# Reading the interface of a minibinder for ribosomal protein bL12

The surface this binder covers on large ribosomal subunit protein bL12 from Phytoplasma mali is mostly helical, with a few loop residues and a mix of nonpolar and charged side chains. The binder has 70 residues and two helices.

Target sequence: MAKLTKKNFIDSLREMSLLEVKELVDGLKEEFGIDPNALFVSGSNQDNNKIQVEEKTEFSVIVKDFGDSSNKIPIIKTVKEITGFGLYDIQKLLNTPDAVIQEKISKEKAEEIKNKLELIGAVVEIQ

Starting binder: SALRREIIRLARMAMEIRGQIEGFLREAEAGGRSEEEFQDLIDEALERQRELRETDAEIYRLMAELRALQ

Folding the sequences together gives this model.
Amino acid sequence: MAKLTKKNFIDSLREMSLLEVKELVDGLKEEFGIDPNALFVSGSNQDNNKIQVEEKTEFSVIVKDFGDSSNKIPIIKTVKEITGFGLYDIQKLLNTPDAVIQEKISKEKAEEIKNKLELIGAVVEIQ
Amino acid sequence: SALRREIIRLARMAMEIRGQIEGFLREAEAGGRSEEEFQDLIDEALERQRELRETDAEIYRLMAELRALQ
């Protein structure tokens, strides 16, 4: 009798997500001539070399201080809503100085996340 | 065109969502977790998989609109 292991289930989900992205990339290339590399390295738009620092298009949300221990439960709930991380990973983030909650996101999304976290008492920086 | 730019934007979102799925799956593989923690990681991956399918569907919808304009 064959047993479905946790590993086999995980591998199946991984393949499903890979196939969907692969089919999408192939379709975009065939239909519209979009270079697949542009989808993966889109943040490297090199319209100009030296001024790119001022034209930052990808942002990270970093939590400098999660507040006091009475905020821990609301912070865990909010971080789970934002990141989709499991409770174990969120607990690791709480013990990490300068915890990175999200990276490579738009300015608008970074500001939304910052606002949510600040409402519950966290000190947040966007980089 | 505006449709082409929106399709590219959504495709970049799909790549990001796929990365989130892989992150959850790697954490689930790591072991040393309770059954509840494992299930939480799988639930998050499944939710992101649903979002990936919805994003793909919108992309295909917009692709059909762009093709119709030719």
């Amino acid at each position: 009798m064959a047993k479905l292991t946790k590993k086999n289930f995980i591998d199946s989900l991984r393949e499903m997500s890979l196939l969907e992205v692969k089919e999408l990339v192939d379709g975009l290339k065939e239909e519209f001539g979009i270079d697949p590399n542009a989808l993966f390295v889109s943040g490297s738009n090199q319209d100009n070399n030296k001024i790119q620092v001022e034209e930052k298009t990808e942002f990270s949300v970093i939590v400098k201080d999660f507040g006091d221990s009475s905020n821990k439960i609301p912070i865990i709930k909010t971080v789970k809503e934002i990141t989709g991380f499991g409770l174990y990973d969120i607990q690791k983030l709480l013990n990490t100085p300068d915890a990175v909650i999200q990276e490579k996101i738009s300015k608008e999304k970074a500001e939304e996340i910052k606002n949510k976290l600040e409402l519950i008492g966290a000190v947040v920086e966007i980089q | 065109s505006a449709l082409r730019r929106e399709i590219i934007r959504l495709a970049r979102m799909a790549m990001e969502i796929r990365g989130q799925i892989e992150g959850f799956l790697r954490e689930a593989e790591a072991g040393g977790r309770s059954e509840e923690e494992f299930q939480d990681l799988i639930d998050e991956a499944l939710e992101r998989q649903r979002e990936l399918r919805e994003t793909d569907a919108e992309i295909y919808r917009l692709m059909a609109e762009l093709r119709a304009l030719q």

All structures and binding effects here are computed, not measured. Each variant is compared with the baseline, the best design so far.

## E to D at position 35

Q: Would this variant bind the target better or worse than the starting design?

A: Neither; it is predicted to bind about equally, so the start remains the baseline. Neither design can be placed reliably on the target, leaving no contacts to interpret.

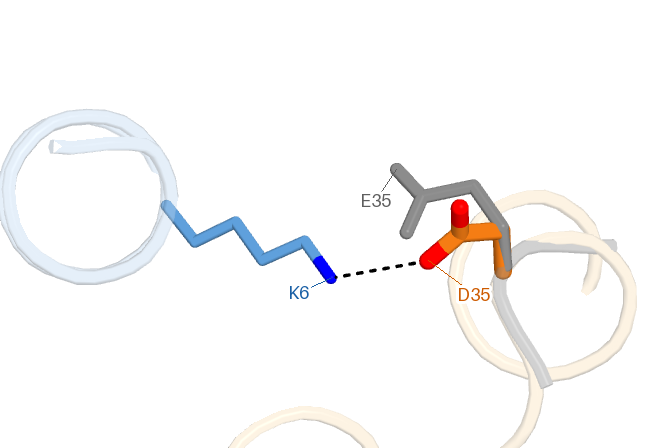
E to D at position 35 near target K6, with the old binder laid onto the new pose (old side chain gray, new orange, target blue). These views use one predicted model apiece and draw its polar contacts as dashes; the text follows the consensus of the predictions, so the two can differ.

## I to W at position 7, E to I at 29, F to W at 38

Q: Do these replacements compromise recognition of the target?

A: Yes, predicted recognition suffers, and they are dropped. Both designs have uncertain poses, so contacts cannot explain why.

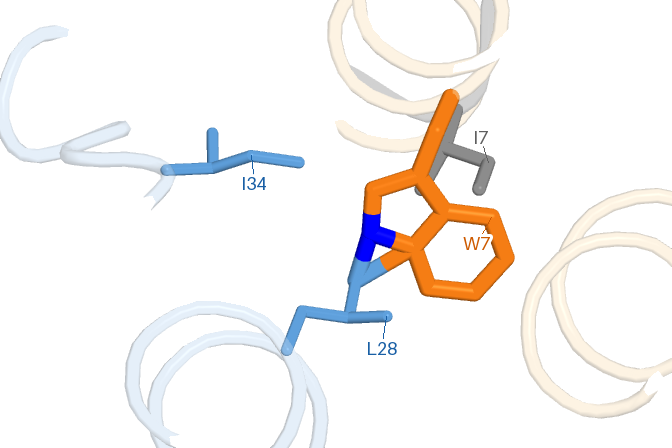
I to W at position 7 near target L28 and I34, with the old binder laid onto the new pose.

## D to I at position 56

Q: How does this second-helix replacement look for binding?

A: Promising: predicted binding improves, and this becomes the baseline. The binder now has a well-defined pose, with I56 against target E20. Removing a negative charge beside that glutamate plausibly relieves repulsion.

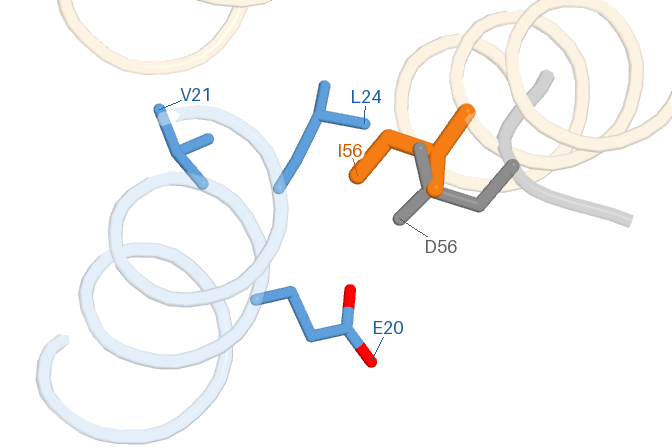
D to I at position 56, with target E20, V21 and L24.

## D to Q at position 40, R to W at 48, R to Y at 67

Q: Do these second-helix replacements make the binder stickier?

A: No, it is modelled as less sticky, and the baseline stays. Beforehand, binder D40 has no steady contact, R48 grazes target K80, and R67 meets target F32 and forms a salt bridge with E31. Tyrosine cannot keep that bridge, which may matter, but the variant's pose is unreliable.

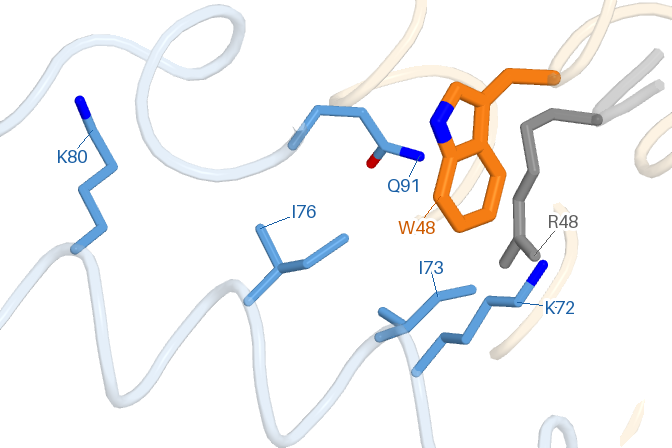
R to W at position 48, with target I73, I76 and K80.

## R to V at position 4, E to F at 44, R to L at 48

Q: Do these replacements leave binding intact?

A: Yes, and predicted binding improves greatly. All three join I56 in the baseline.

On the second helix, E44 has no lasting contact, whereas F44 nestles among target I73, I76, K77 and L87. L48 trades arginine's brush with target K80 for packing against L87 and Y88. On the first helix, V4 still touches target I34 but loses arginine's hydrogen bond to the F32 backbone. Binder M13 and E16 also gain contact with target Y88. Covering a nonpolar patch with nonpolar side chains probably helps, though no replacement is tested alone.

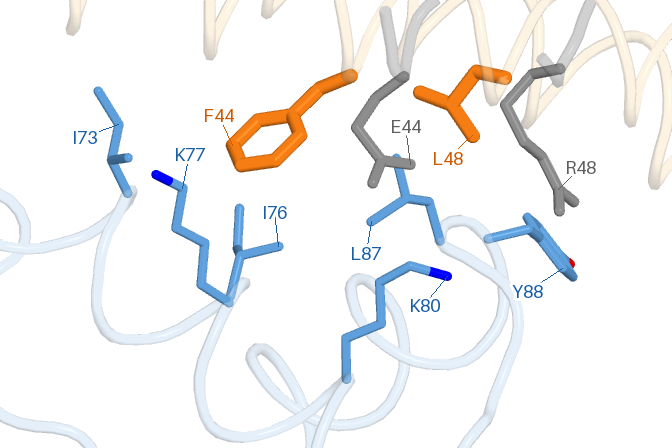
E to F at position 44 and R to L at 48, with target I73, I76, L87 and Y88.

## R to N at position 18

Q: Can this variant out-bind the baseline?

A: No, the prediction is a tie, and R18 stays. In the first helix, the shorter asparagine retains target S17 and V21 but loses L18, while binder Q49 switches hydrogen-bond partners. Arginine's reach seems dispensable.

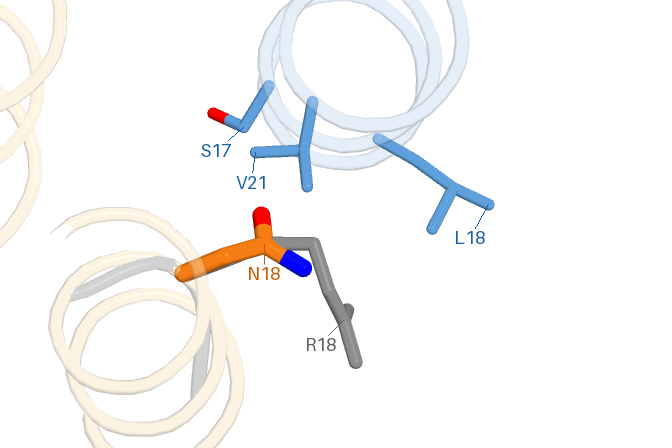
R to N at position 18, with target S17, L18 and V21.

## R to V at position 18, E to Y at 37, L to Y at 52

Q: Would this variant bind better or worse than the baseline?

A: Far worse in the prediction, so it is set aside. Binder V18 loses target L18, and position 37 still touches target I73. Position 52 shifts from target S17 and V21 to E20 and V21, adding a hydrogen bond to the V21 backbone. Contacts with target F9 and I10 are lost elsewhere, suggesting that added bulk may displace the binder.

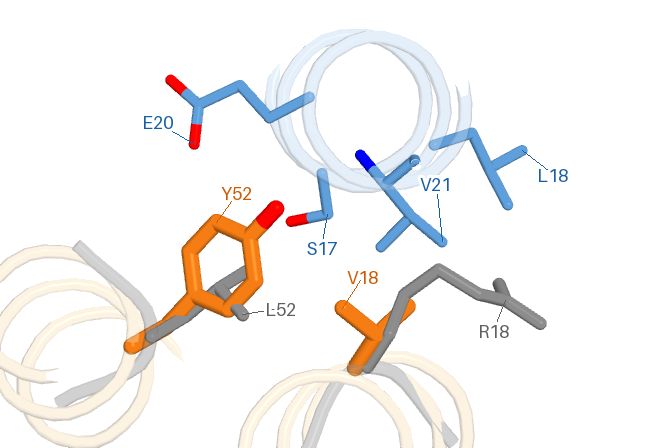
R to V at position 18 and L to Y at 52, with target S17, L18, E20 and V21.

## F to W at position 38

Q: Does this replacement alone compromise recognition?

A: No, predicted recognition is essentially unaffected, and F38 stays. This second-helix phenylalanine touches target K6 and I10; tryptophan keeps only K6. The larger ring appears tolerated, without benefit.

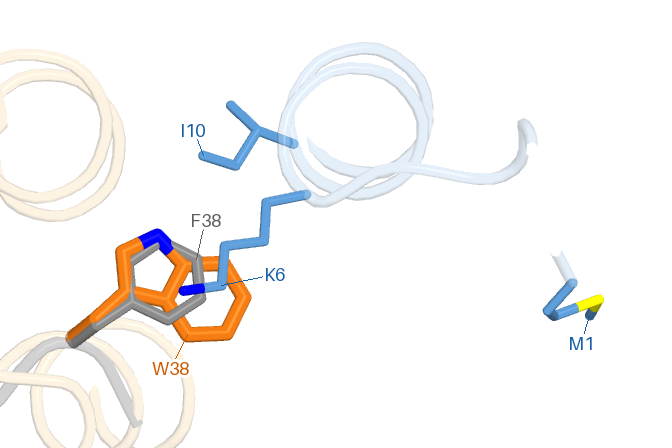
F to W at position 38, with target M1, K6 and I10.

## Q to L at position 70

Q: How does this replacement at the binder's tail look for binding?

A: Unremarkable, with computed binding about level, so Q70 stays. Both side chains rest on target F32. A terminal residue may be too mobile to profit from being more hydrophobic.

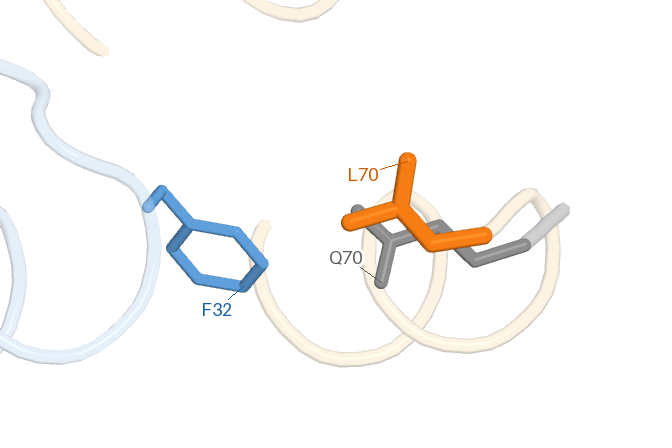
Q to L at position 70, with target F32.

## R to Q at position 18, E to K at 22, F to G at 24

Q: Do these first-helix replacements make the binder stickier?

A: No, it is predicted to be far less sticky, and none is kept. Binder Q18 preserves arginine's contacts, but K22 loses glutamate's salt bridge with target R14. F24 lies against target K72, I76 and Q91, whereas glycine only skims L87. Binder M13 and E16 also leave target Y88. Charge reversal, lost packing and a more flexible helix could all contribute.

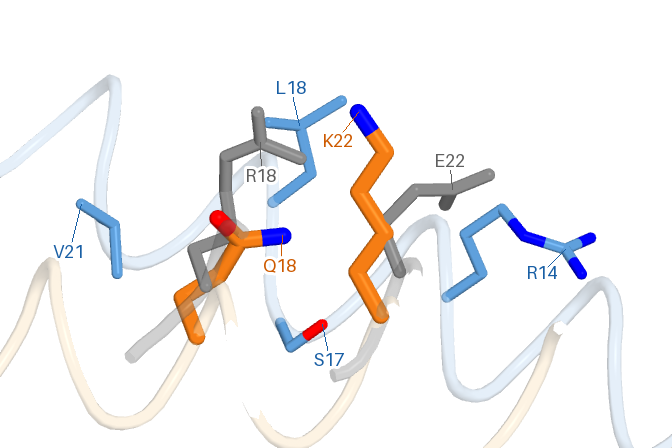
R to Q at position 18 and E to K at 22, with target R14, S17, L18 and V21.

## E to G at position 22, E to R at 29, L to P at 52

Q: Do these replacements leave binding intact?

A: No, they severely impair predicted binding and are discarded. In the baseline, both glutamates pair with target R14, and L52 touches target S17 and V21. The variant has no dependable pose. Likely causes are the lost salt bridges and the tendency of glycine and proline to destabilize helices.

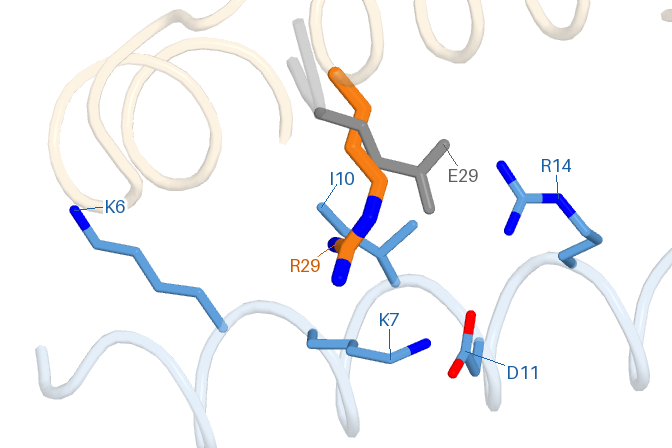
E to R at position 29 near target I10, D11 and R14, with the variant laid onto the baseline's pose.

## I to Y at position 17

Q: Can this first-helix variant out-bind the baseline?

A: No, it is expected to fall short, so I17 stays. Either side chain meets target Y88, but with tyrosine, binder E51 loses its packing against target L87. The ring may crowd this patch.

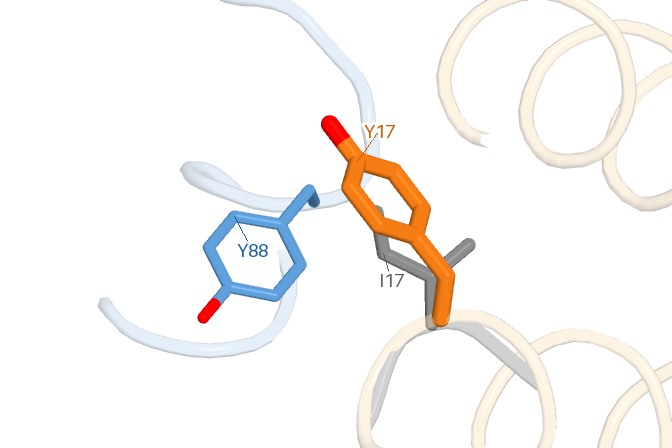
I to Y at position 17, with target Y88.

## M to F at position 15, L to E at 25, L to M at 66

Q: Would this variant bind better or worse than the baseline?

A: Worse, as modelled, and the baseline holds. Binder position 15 moves from target P36 and N37 to V21, V25 and L39, while position 66 stays on target F32. Binder E25 keeps target I10, L13 and R14 and hydrogen-bonds to the R14 backbone, but a charge among nonpolar neighbours may be costly. The start of the first helix also loses contact with target L28 and I34.

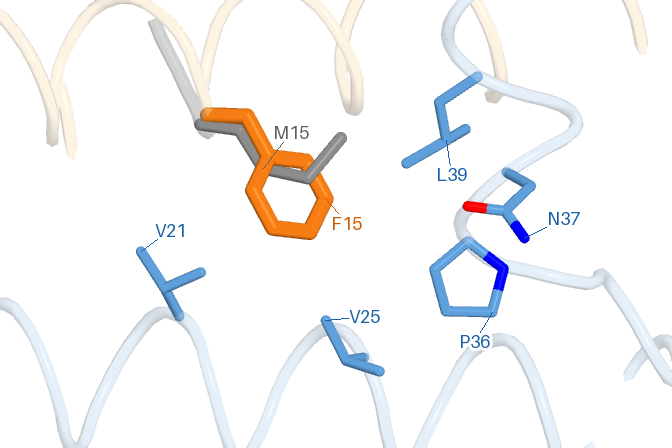
M to F at position 15, with target V21, V25, P36, N37 and L39.

## R to F at position 18, I to E at 42, I to F at 56

Q: Do these replacements compromise recognition?

A: Yes, predicted recognition weakens, and they are dropped. Binder F18 keeps arginine's partners, and F56 extends from target E20 to V21 and L24 as well. Binder E42 retains target F9 but loses I10. Charge on that nonpolar patch is a plausible cause, though it is not isolated.

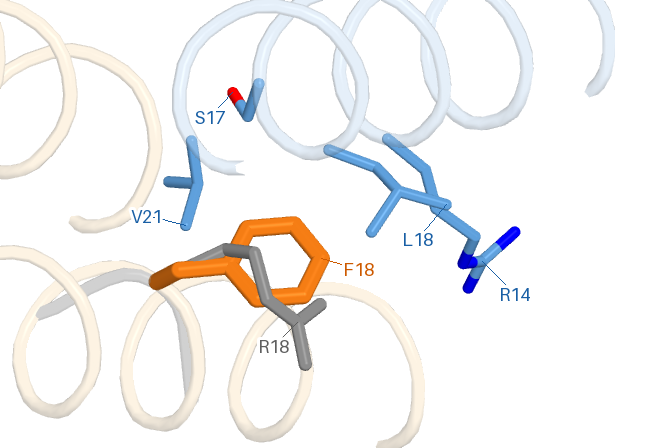
R to F at position 18, with target R14, S17, L18 and V21.

## I to E at position 59

Q: How does this second-helix replacement look for binding?

A: Unremarkable: predicted binding is about unchanged, and I59 stays. Both residues touch target L24, while contacts shift elsewhere. Glutamate may pack with its carbon stem and leave its charge in water.

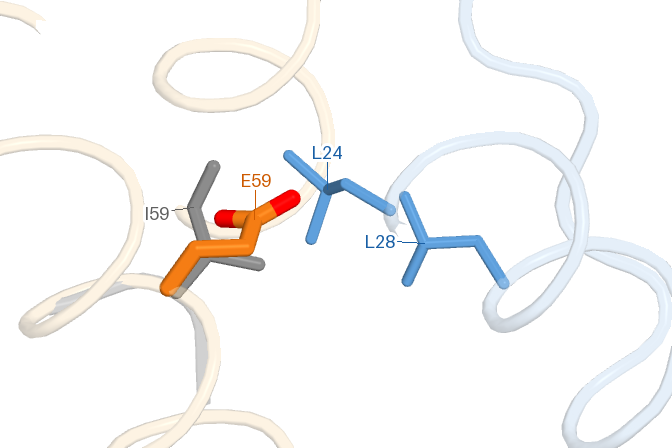
I to E at position 59, with target L24 and L28.

## E to R at position 35

Q: Does this replacement make the binder stickier?

A: No, it is computed to be about equally sticky, and E35 stays. The salt bridge with target K6 disappears, and arginine finds no regular partner. This bridge at the start of the second helix apparently contributes little.

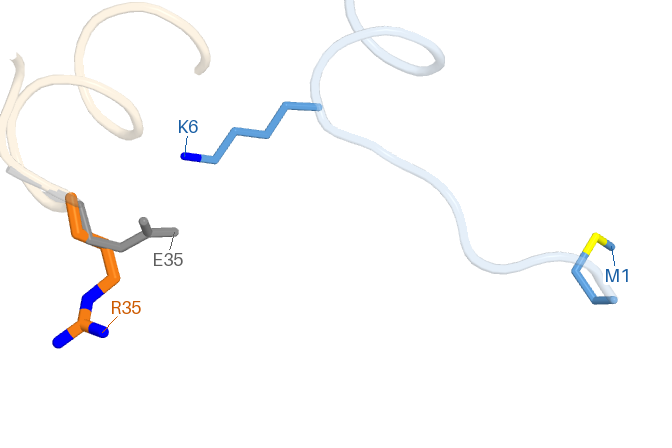
E to R at position 35, with target M1 and K6.

## A to E at position 11, I to F at 42, I to Y at 59

Q: Do these replacements leave binding intact?

A: No, they impair predicted binding and are not kept. Binder position 11 moves from target P36 to L24 and L28. F42 adds target L13 to F9 and I10, and Y59 stays on target L24 while hydrogen-bonding to the L24 and L28 backbone. However, binder V4, I7 and R12 lose contacts with target I34, L28 and P36, respectively. The new charge or bulk may unseat the first helix.

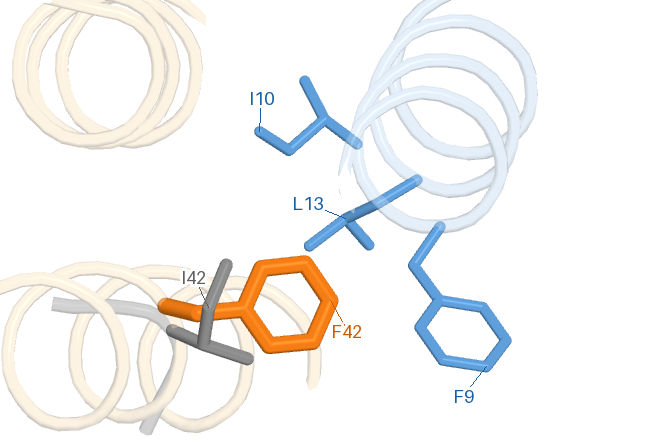
I to F at position 42, with target F9, I10 and L13.

## What this target wants from a binder

The best design overall is: SALVREIIRLARMAMEIRGQIEGFLREAEAGGRSEEEFQDLIDFALELQRELRETIAEIYRLMAELRALQ

It carries V4, F44, L48 and I56, and is predicted to bind far better than the start.

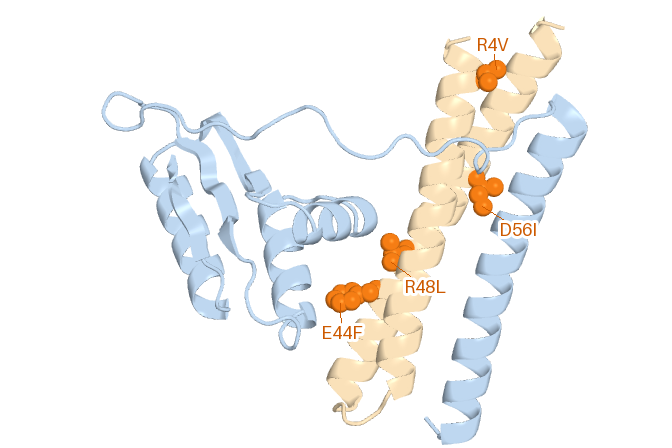
The final complex, with the target pale blue, the binder pale orange and side chains that differ from the start as orange spheres.

The predictions favor nonpolar side chains at binder positions 44 and 48, covering target I73, I76, L87 and Y88, although that gain is shared with V4. They also favor isoleucine over aspartate at position 56, beside target E20, and over tyrosine at 17, beside target Y88.

Combined replacements suggest, less firmly, keeping acids at binder positions 22 and 29 for target R14, a ring at 24, a small residue at 11, and aliphatic side chains at 25, 42 and 52 along the target helix from F9 to V21. Binder positions 18, 35, 38, 59 and 70 tolerate the single replacements tried. The predictions lean against glycine or proline within helices, charges against target F9, I10 and L13, and bulk that gains local contacts at the expense of others.